The target was the cell division protein DivIVA from Bacillaceae.

Target sequence: MKYFTVEEANQLLPVIIRELEALQQLQLSFVKFYDQLEKLRLSDNPPDEDFFVLESKLDFMEMEAQSYIHNIHAFGAELKDIHAGLVDFPAMIENEEVLLCWRQGEPAITHYHGIEEGYTNRKSLEN

Starting antibody Fv, numbered sequentially along each chain: VH: QVQLVQSGAEVKKPGASVKVSCKAFGYTFTSHRIHWVRQAPGQGLEWVGWINPNSGDTNYAQKFQGRVTMTRDTSISTAYMELSRLRSDDTAVYYCARSFSQFLPMDIWGQGTMVTVSS VL: DIQMTQSPSSVSASVGDRVTIACRASESVGEALNWYQQRPGKAPQLLIYAASYLQSGVPSRFSGSGSGTDFTLTINSLQPEDFATYYCQQDDIYNSTFGGGTKLEIK

The two are predicted to dock like this:
């Protein structure tokens, strides 16, 4: 388990943001192609190859999504919420394990919470 | 022809464990996640967690973390949910349901398994 | 965790009526909101996904709308088979949350 300083976590934010935004964009595409697949299921006697193409696209997109999630986790960060853009970073504060908490749109990490807590219970890093 | 078929009703005592099975038919089992959702008598739906049958990766609702274990056997296209240290408020119908991905809904549901926990 | 609040908790209506059910998320979920129908004694069935997309096989009298935090399920021209409980649900990588349900009773 890697423990981050605030400075280390902040240095990763540009890379995390890139992965997160790609994942969010892919999320929009999932719904689009799933809708096409469902409409094809309703059509009269649809060709098998059309199903294969759409299903293959969805499978490939799932692999892409897992790759983006994996990249975030490989840095040691924890992706908590794709849509809200919540990312946590393991840290030690006063010899206690905590999670540094970042929400997309925040310019830097300014909050943390306990391992059993979440965004709504987060505390400021400032005294 | 796509369906999920669950194991039969269970009656358990407090402190015991229960393991419910969910067998998939009519699709490639490893291509979809399996969710578990429970419903206590007269109550709403409560999400328990999911398993990715391909990787074996799981994610559990915080309420169940430490008490639930989800597994699968890809050779027989079957997912399992085991809940330990049962208490009376675990009495519920337990459903399995599939989803294509974490971004897509639960499109096919099993028939449900009644688990009754009583002294 | 994102909380989903449904209203009303129950509604009584007649065949042919238009019924509207609301769902509110505690934080924005974009359009990642699904609706399920559960008839008495049966498993839930998917009705609407991504706020407004109709699942295959679902009658066109059902529609969904909304984005962000406020979502609506509408049933136009209520039929006897629509007697059921309706649940909204949001999905996320780590948690899926259902609303408390709205029971629709046919007069």
């Amino acid at each position: 388990m890697k423990y981050f300083t605030v400075e280390e976590a902040n240095q990763l934010l540009p890379v995390i943001i890139r992965e997160l935004e790609a994942l969010q964009q892919l999320q929009l595409s999932f719904v689009k192609f799933y809708d096409q697949l469902e409409k094809l299921r309703l059509s009269d006697n649809p060709p098998d190859e059309d199903f294969f193409v759409l299903e293959s696209k969805l499978d490939f997109m799932e692999m892409e999504a897992q790759s983006y999630i994996h990249n975030i986790h490989a840095f040691g960060a924890e992706l908590k919420d794709i849509h809200a853009g919540l990312v946590d970073f393991p840290a030690m504060i006063e010899n206690e394990e905590v999670l540094l908490c970042w929400r997309q749109g925040e310019p830097a990490i300014t909050h943390y919470h306990g391992i059993e807590e979440g965004y709504t219970n987060r505390k400021s890093l400032e005294n | 022809q796509v369906q999920l078929v669950q194991s039969g009703a269970e009656v358990k005592k407090p402190g015991a464990s229960v393991k419910v099975s969910c067998k998939a038919f009519g699709y490639t089992f490893t291509s979809h996640r399996i969710h578990w959702v429970r419903q206590a008598p007269g109550q709403g739906l409560e999400w328990v967690g999911w398993i990715n049958p391909n990787s074996g990766d799981t994610n559990y609702a915080q309420k169940f973390q430490g008490r639930v274990t989800m597994t699968r056997d890809t050779s027989i296209s079957t997912a399992y949910m085991e809940l330990s240290r049962l208490r009376s408020d675990d009495t519920a119908v337990y459903y399995c349901a599939r989803s294509f991905s974490q971004f897509l809904p639960m499109d096919i549901w099993g028939q449900g398994t009644m688990v009754t926990v009583s002294s | 965790d994102i909380q989903m609040t449904q209203s009303p908790s129950s509604v009584s209506a007649s065949v042919g009526d238009r019924v509207t059910i609301a769902c509110r998320a505690s934080e924005s979920v974009g359009e990642a909101l699904n609706w399920y129908q559960q008839r008495p004694g049966k498993a839930p069935q998917l009705l609407i996904y991504a706020a407004s997309y109709l699942q295959s096989g679902v009658p066109s009298r059902f529609s969904g709308s909304g984005s962000g935090t406020d979502f609506t399920l509408t049933i136009n021209s209520l039929q006897p088979e629509d007697f059921a409980t309706y649940y909204c649900q949001q999905d996320d990588i780590y948690n899926s949350t259902f609303g408390g349900g709205t029971k629709l009773e046919i007069k």

The structures and binding changes described here are model predictions, and experiments might tell a different story.

## Mutant 1: L:G30L and L:Y94F

With two light-chain replacements, L:G30L and L:Y94F, computed binding went up sharply from the starting design. L:G30 had only grazed target H83, whereas leucine rested against both Q24 and H83. L:Y94 had hydrogen-bonded to target H73 and the backbone of L79. Phenylalanine gave up those bonds and nestled among I69, H73, L79, K80 and I82.

Broader nonpolar contact probably helped, though neither replacement could be credited alone. This mutant became the current lead.

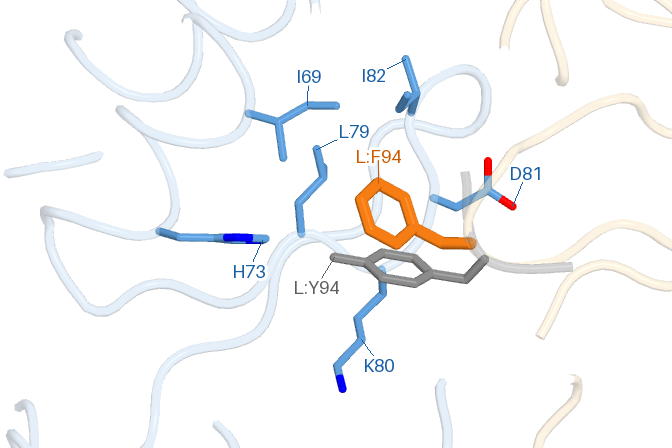
L:Y94F beside target I69, H73 and L79 to I82, with the old side chain gray, the new one orange and target residues blue. In every panel, a dashed line is a polar contact in that particular model; only those that persist from model to model count as bonds in the text.

## Mutant 2: H:F103G and L:F94E

Pairing the heavy-chain replacement H:F103G with L:F94E sent computed binding far down. H:F103 had lain against target L23, L26, Q27, F30 and A65, but glycine merely brushed Q27. Glutamate at L:94 kept only faint contact with target H73 and L79. Removing two rings from largely hydrophobic patches was the likely cost, and the current lead stayed.

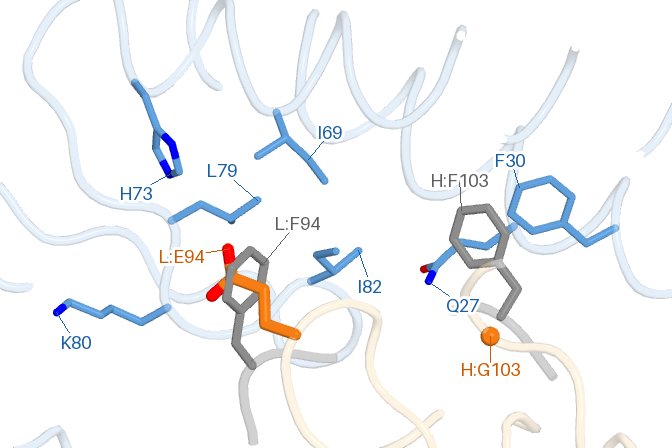
H:F103G and L:F94E with target Q27, F30, I69, H73, L79, K80 and I82.

## Mutant 3: L:Y49D and L:Q55I

Next came L:Y49D and L:Q55I, and computed binding dropped steeply. In the current lead, L:Y49 leaned on target V31 and Y34, while L:Q55 had no stable partner. The mutant could not be placed reliably on the target, so its contacts were unknown. Trading a ring for a negative charge near target D35 may have hurt. Neither replacement was kept.

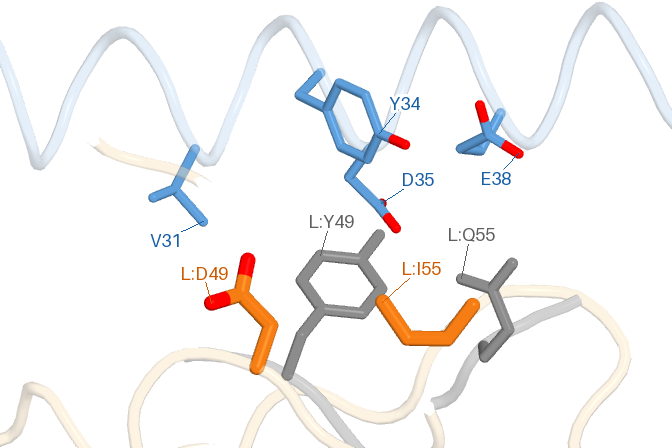
L:Y49D and L:Q55I near target V31, Y34, D35 and E38.

## Mutant 4: H:Q102I and L:I93Y

H:Q102I and L:I93Y together raised computed binding. The glutamine had only skimmed the target, but isoleucine settled against F30, E62, A65 and I82 and made a backbone hydrogen bond to E62. Tyrosine at L:93 preserved contact with target I82, added I69 and hydrogen-bonded to Q66. Both side chains appeared to fill the interface more completely, and the pair joined the current lead.

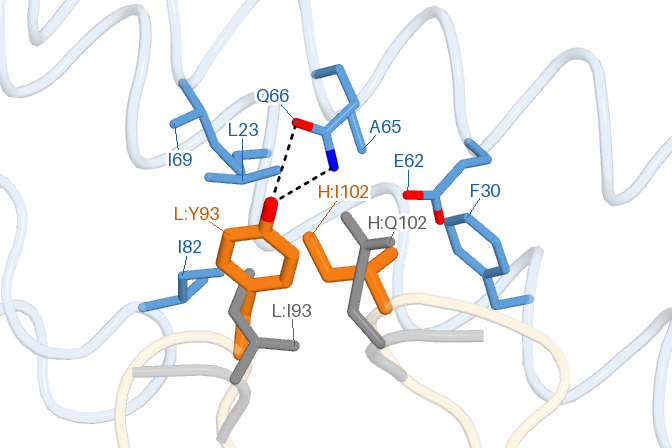
H:Q102I and L:I93Y among target F30, E62, A65, Q66, I69 and I82.

## Mutant 5: L:Y53H and L:F94G

When L:Y53H was combined with L:F94G, computed binding went down a long way. Histidine held on to target V31 but lost the tyrosine's contact with D35. Glycine at L:94 left just a trace of contact with target K80, where phenylalanine had also covered H73, L79 and I82. As in mutant 2, losing this ring was a plausible cause, though it again came with a second replacement. The pair was dropped.

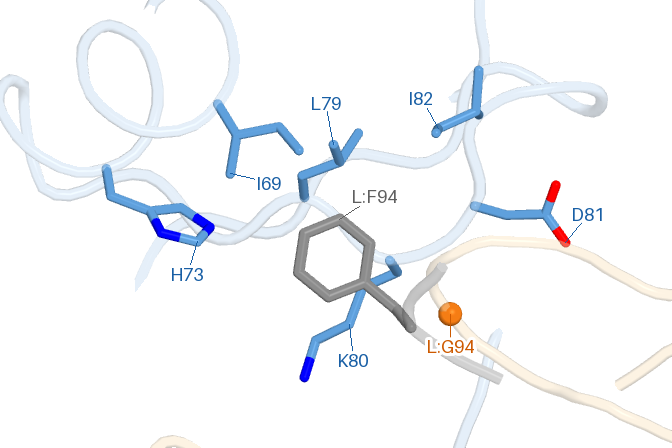
L:F94G beside target I69, H73 and L79 to I82.

## Mutant 6: L:V29Y and L:Y49H

The mutant carrying L:V29Y and L:Y49H showed a large fall in computed binding. L:V29 had hardly reached target H83, and tyrosine stretched to A84, R103 and Y119. Histidine at L:49, however, loosened the hold on target V31 and Y34, and the salt bridge from H:R33 to target E62 disappeared. The new contacts apparently could not offset the losses, so the current lead stood.

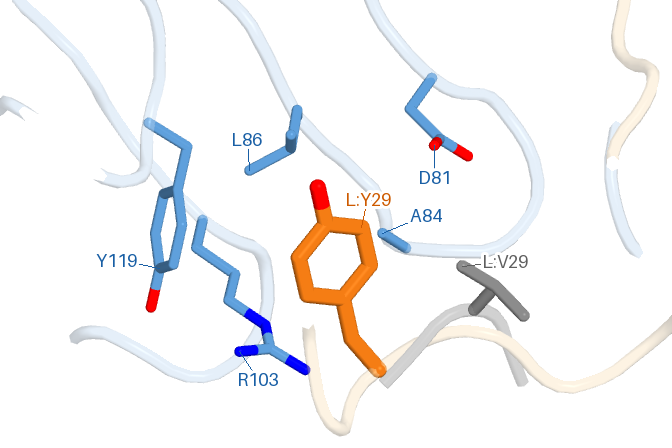
L:V29Y with target D81, A84, L86, R103 and Y119, the old binder laid onto the new pose.

## Mutant 7: L:S28D and L:D91R

After L:S28D and L:D91R, computed binding was far lower, and neither was retained. Local contacts did not explain this: L:28 still only grazed target H83 and A84, and L:91 kept its backbone hydrogen bond to H83. Farther away, H:I102 lost target F30 and A65, and H:F103 lost H83, hinting at an indirect disturbance of the heavy-chain loop.

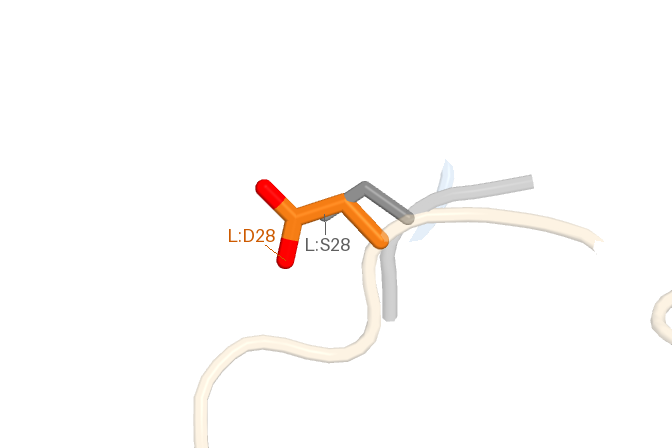
L:S28D, with no target residue close enough to draw.

## Mutant 8: H:F100K and L:V29I

With H:F100K and L:V29I, computed binding went up. H:F100 had rested on target L37, E55 and L58, whereas lysine only brushed Y34. Isoleucine at L:29 remained peripheral, near target H83 and A84.

Neither site offered an obvious reason, so the gain may have come from shifts elsewhere. L:D92 gained a hydrogen bond to target H83, H:F103 regained A65 and L:F94 regained I69, although H:R33 lost its salt bridge. Both replacements entered the current lead.

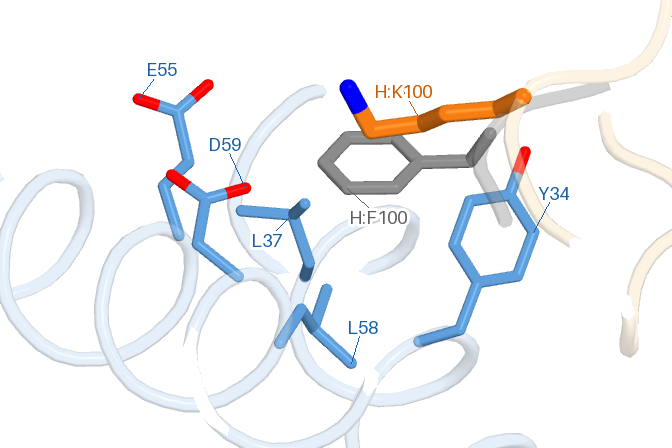
H:F100K with target Y34, L37, E55, L58 and D59.

## Mutant 9: H:S101D and L:D91S

H:S101D and L:D91S left computed binding about level. Aspartate at H:101 stayed against target F30 but exchanged serine's hydrogen bond to E62 for a close approach between like charges. L:91 made only glancing contact with target H83 before and after. Any repulsion was apparently mild or offset, and the current lead was unchanged.

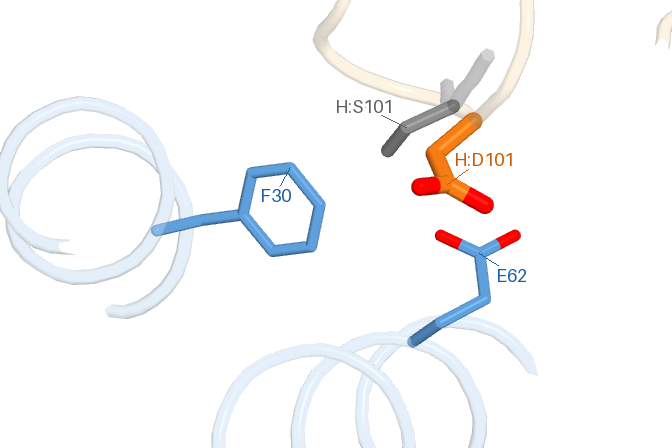
H:S101D beside target F30 and E62.

## Mutant 10: H:S101Q and H:F103Q

Two glutamines, H:S101Q and H:F103Q, drove computed binding well down. H:Q101 still engaged target E62 but lost F30. H:Q103 hydrogen-bonded to target Q27 and H83, giving up the ring's contacts with L23, L26, F30 and A65. Polar bonds seemed a poor substitute for covering that hydrophobic patch, and the mutant was set aside.

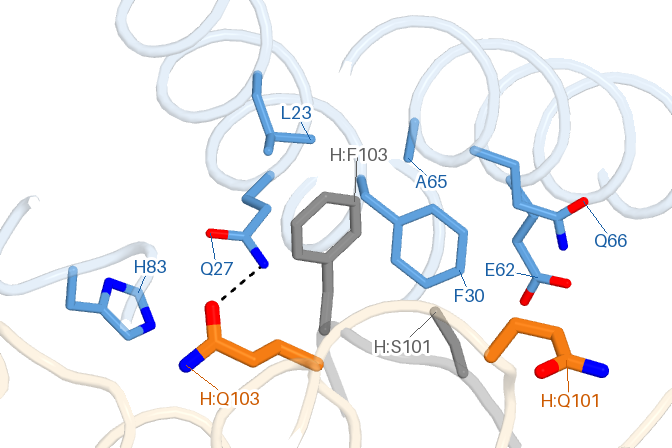
H:S101Q and H:F103Q among target L23, Q27, F30, E62, A65 and H83.

## Mutant 11: L:E27L and L:Y49W

Under L:E27L and L:Y49W, computed binding hardly moved. L:E27 had formed a salt bridge with target R103 and a hydrogen bond to Y119. Leucine lost both bonds but lay against those residues plus A84 and L86. Tryptophan at L:49 kept target Y34 and added V31. Extra nonpolar contact may have balanced the missing bonds, and the current lead remained.

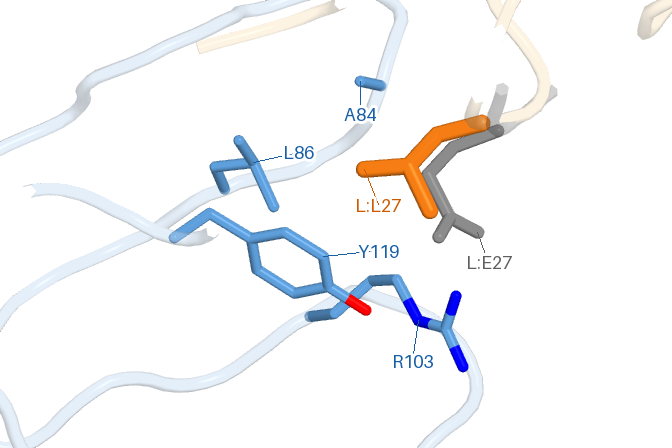
L:E27L with target A84, L86, R103 and Y119.

## Mutant 12: L:I29V and L:N95S

The reversion L:I29V, together with L:N95S, made no appreciable difference to computed binding. Valine skimmed target H83 and A84 just as isoleucine had. L:N95 had lacked a steady partner, and serine barely reached target K80 and D81. Both positions seemed tolerant of these modest replacements, which were not carried forward.

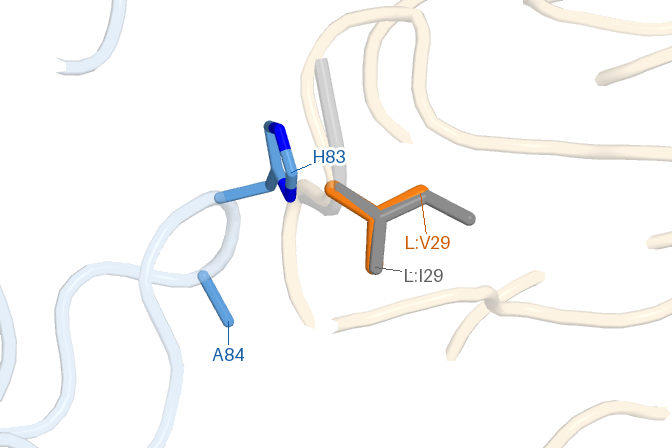
L:I29V near target H83 and A84.

## Mutant 13: H:F103I and L:D92K

Introducing H:F103I and L:D92K brought computed binding down heavily. No dependable bound arrangement emerged, leaving only the old contacts as clues. H:F103 had covered the patch around target F30. L:D92, despite sitting near the negative charge of target D81, had hydrogen-bonded to H83 and the backbone of I82 and H83. Losing either set of interactions could have mattered, and the pair was discarded.

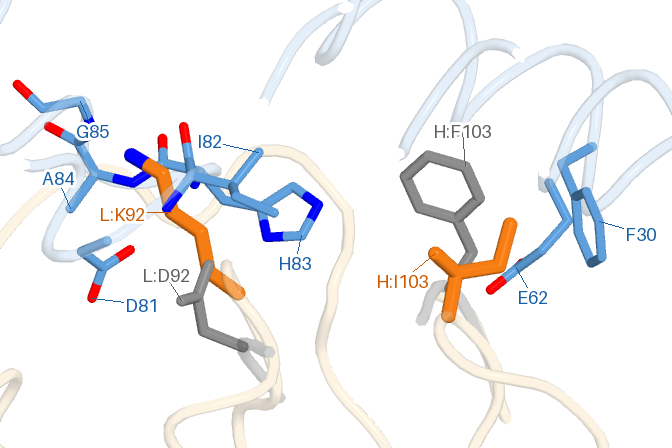
H:F103I and L:D92K laid onto the earlier design's pose, with target F30, E62 and D81 to G85.

## Mutant 14: H:K100Y and L:Y49F

For H:K100Y with L:Y49F, computed binding held roughly steady. Tyrosine at H:100 sat against target Y34, L37 and L58, where lysine had made little contact. Phenylalanine at L:49 kept target Y34 and added V31 and D35. Meanwhile, H:S101 lost its hydrogen bond to target E62 and L:L30 lost Q24, perhaps cancelling the gains. The current lead was retained.

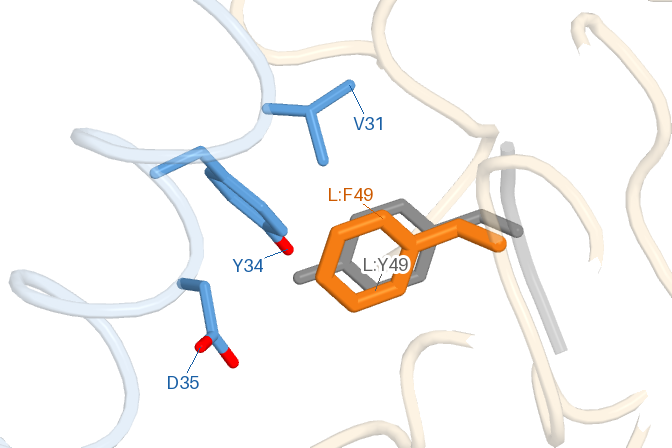
L:Y49F beside target V31, Y34 and D35.

## Mutant 15: L:E31K and L:Y49D

L:E31K and L:Y49D lowered computed binding greatly. L:E31 had grazed target Q27 and L28, and lysine found no stable partner. Aspartate at L:49 scarcely reached target Y34, on which tyrosine had rested, and H:F103 slipped off L23 and L26. The result fitted a preference for a large aromatic at L:49 without isolating it, and neither replacement was adopted.

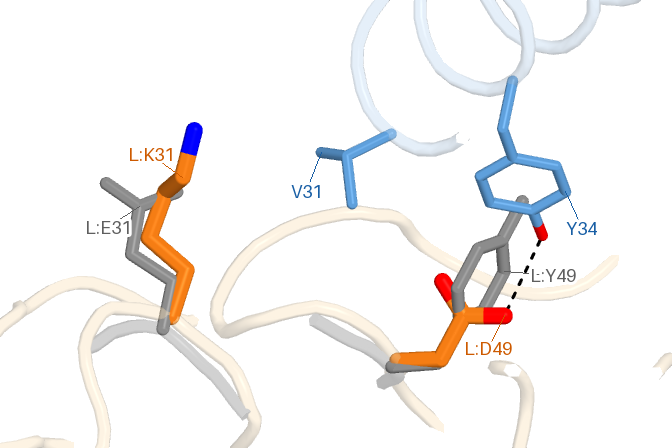
L:E31K and L:Y49D with target V31 and Y34, the old binder laid onto the new pose.

## The overall lead

Mutant 8 was the best design, with computed binding far above the start. It carried H:F100K, H:Q102I, L:V29I, L:G30L, L:I93Y and L:Y94F.

Its sequence: VH: QVQLVQSGAEVKKPGASVKVSCKAFGYTFTSHRIHWVRQAPGQGLEWVGWINPNSGDTNYAQKFQGRVTMTRDTSISTAYMELSRLRSDDTAVYYCARSKSIFLPMDIWGQGTMVTVSS VL: DIQMTQSPSSVSASVGDRVTIACRASESILEALNWYQQRPGKAPQLLIYAASYLQSGVPSRFSGSGSGTDFTLTINSLQPEDFATYYCQQDDYFNSTFGGGTKLEIK

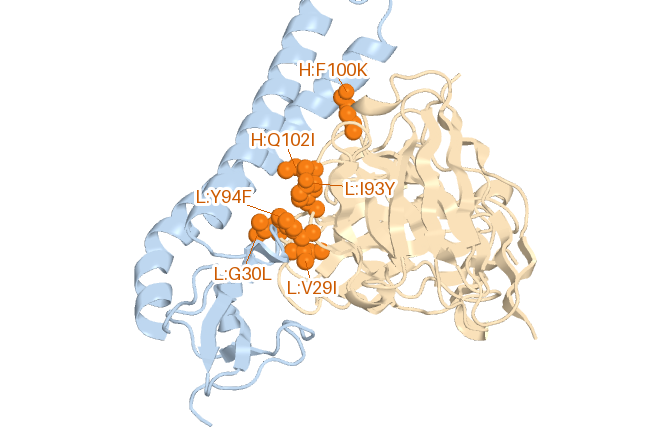
The whole final complex, with the target pale blue, the binder pale orange and side chains that differ from the start as orange spheres.

## What DivIVA wanted from a binder

The predictions favored two phenylalanine anchors: H:F103 on the helical patch of target L23, L26, F30 and A65, and L:F94 among target I69, H73, L79 and I82. Around them, they favored leucine at L:30, isoleucine at H:102, tyrosine at L:93 and a large aromatic at L:49 facing target Y34. L:D92 supplied hydrogen bonds to target I82 and H83. Because replacements came in pairs, these individual preferences remained inferences.

The predictions disfavored mutants with smaller or polar anchors, aspartate or histidine at L:49, or a positive charge at L:91 or L:92. They allowed more freedom at H:100, H:101, L:27 and L:95, where extra contact did not reliably raise computed binding.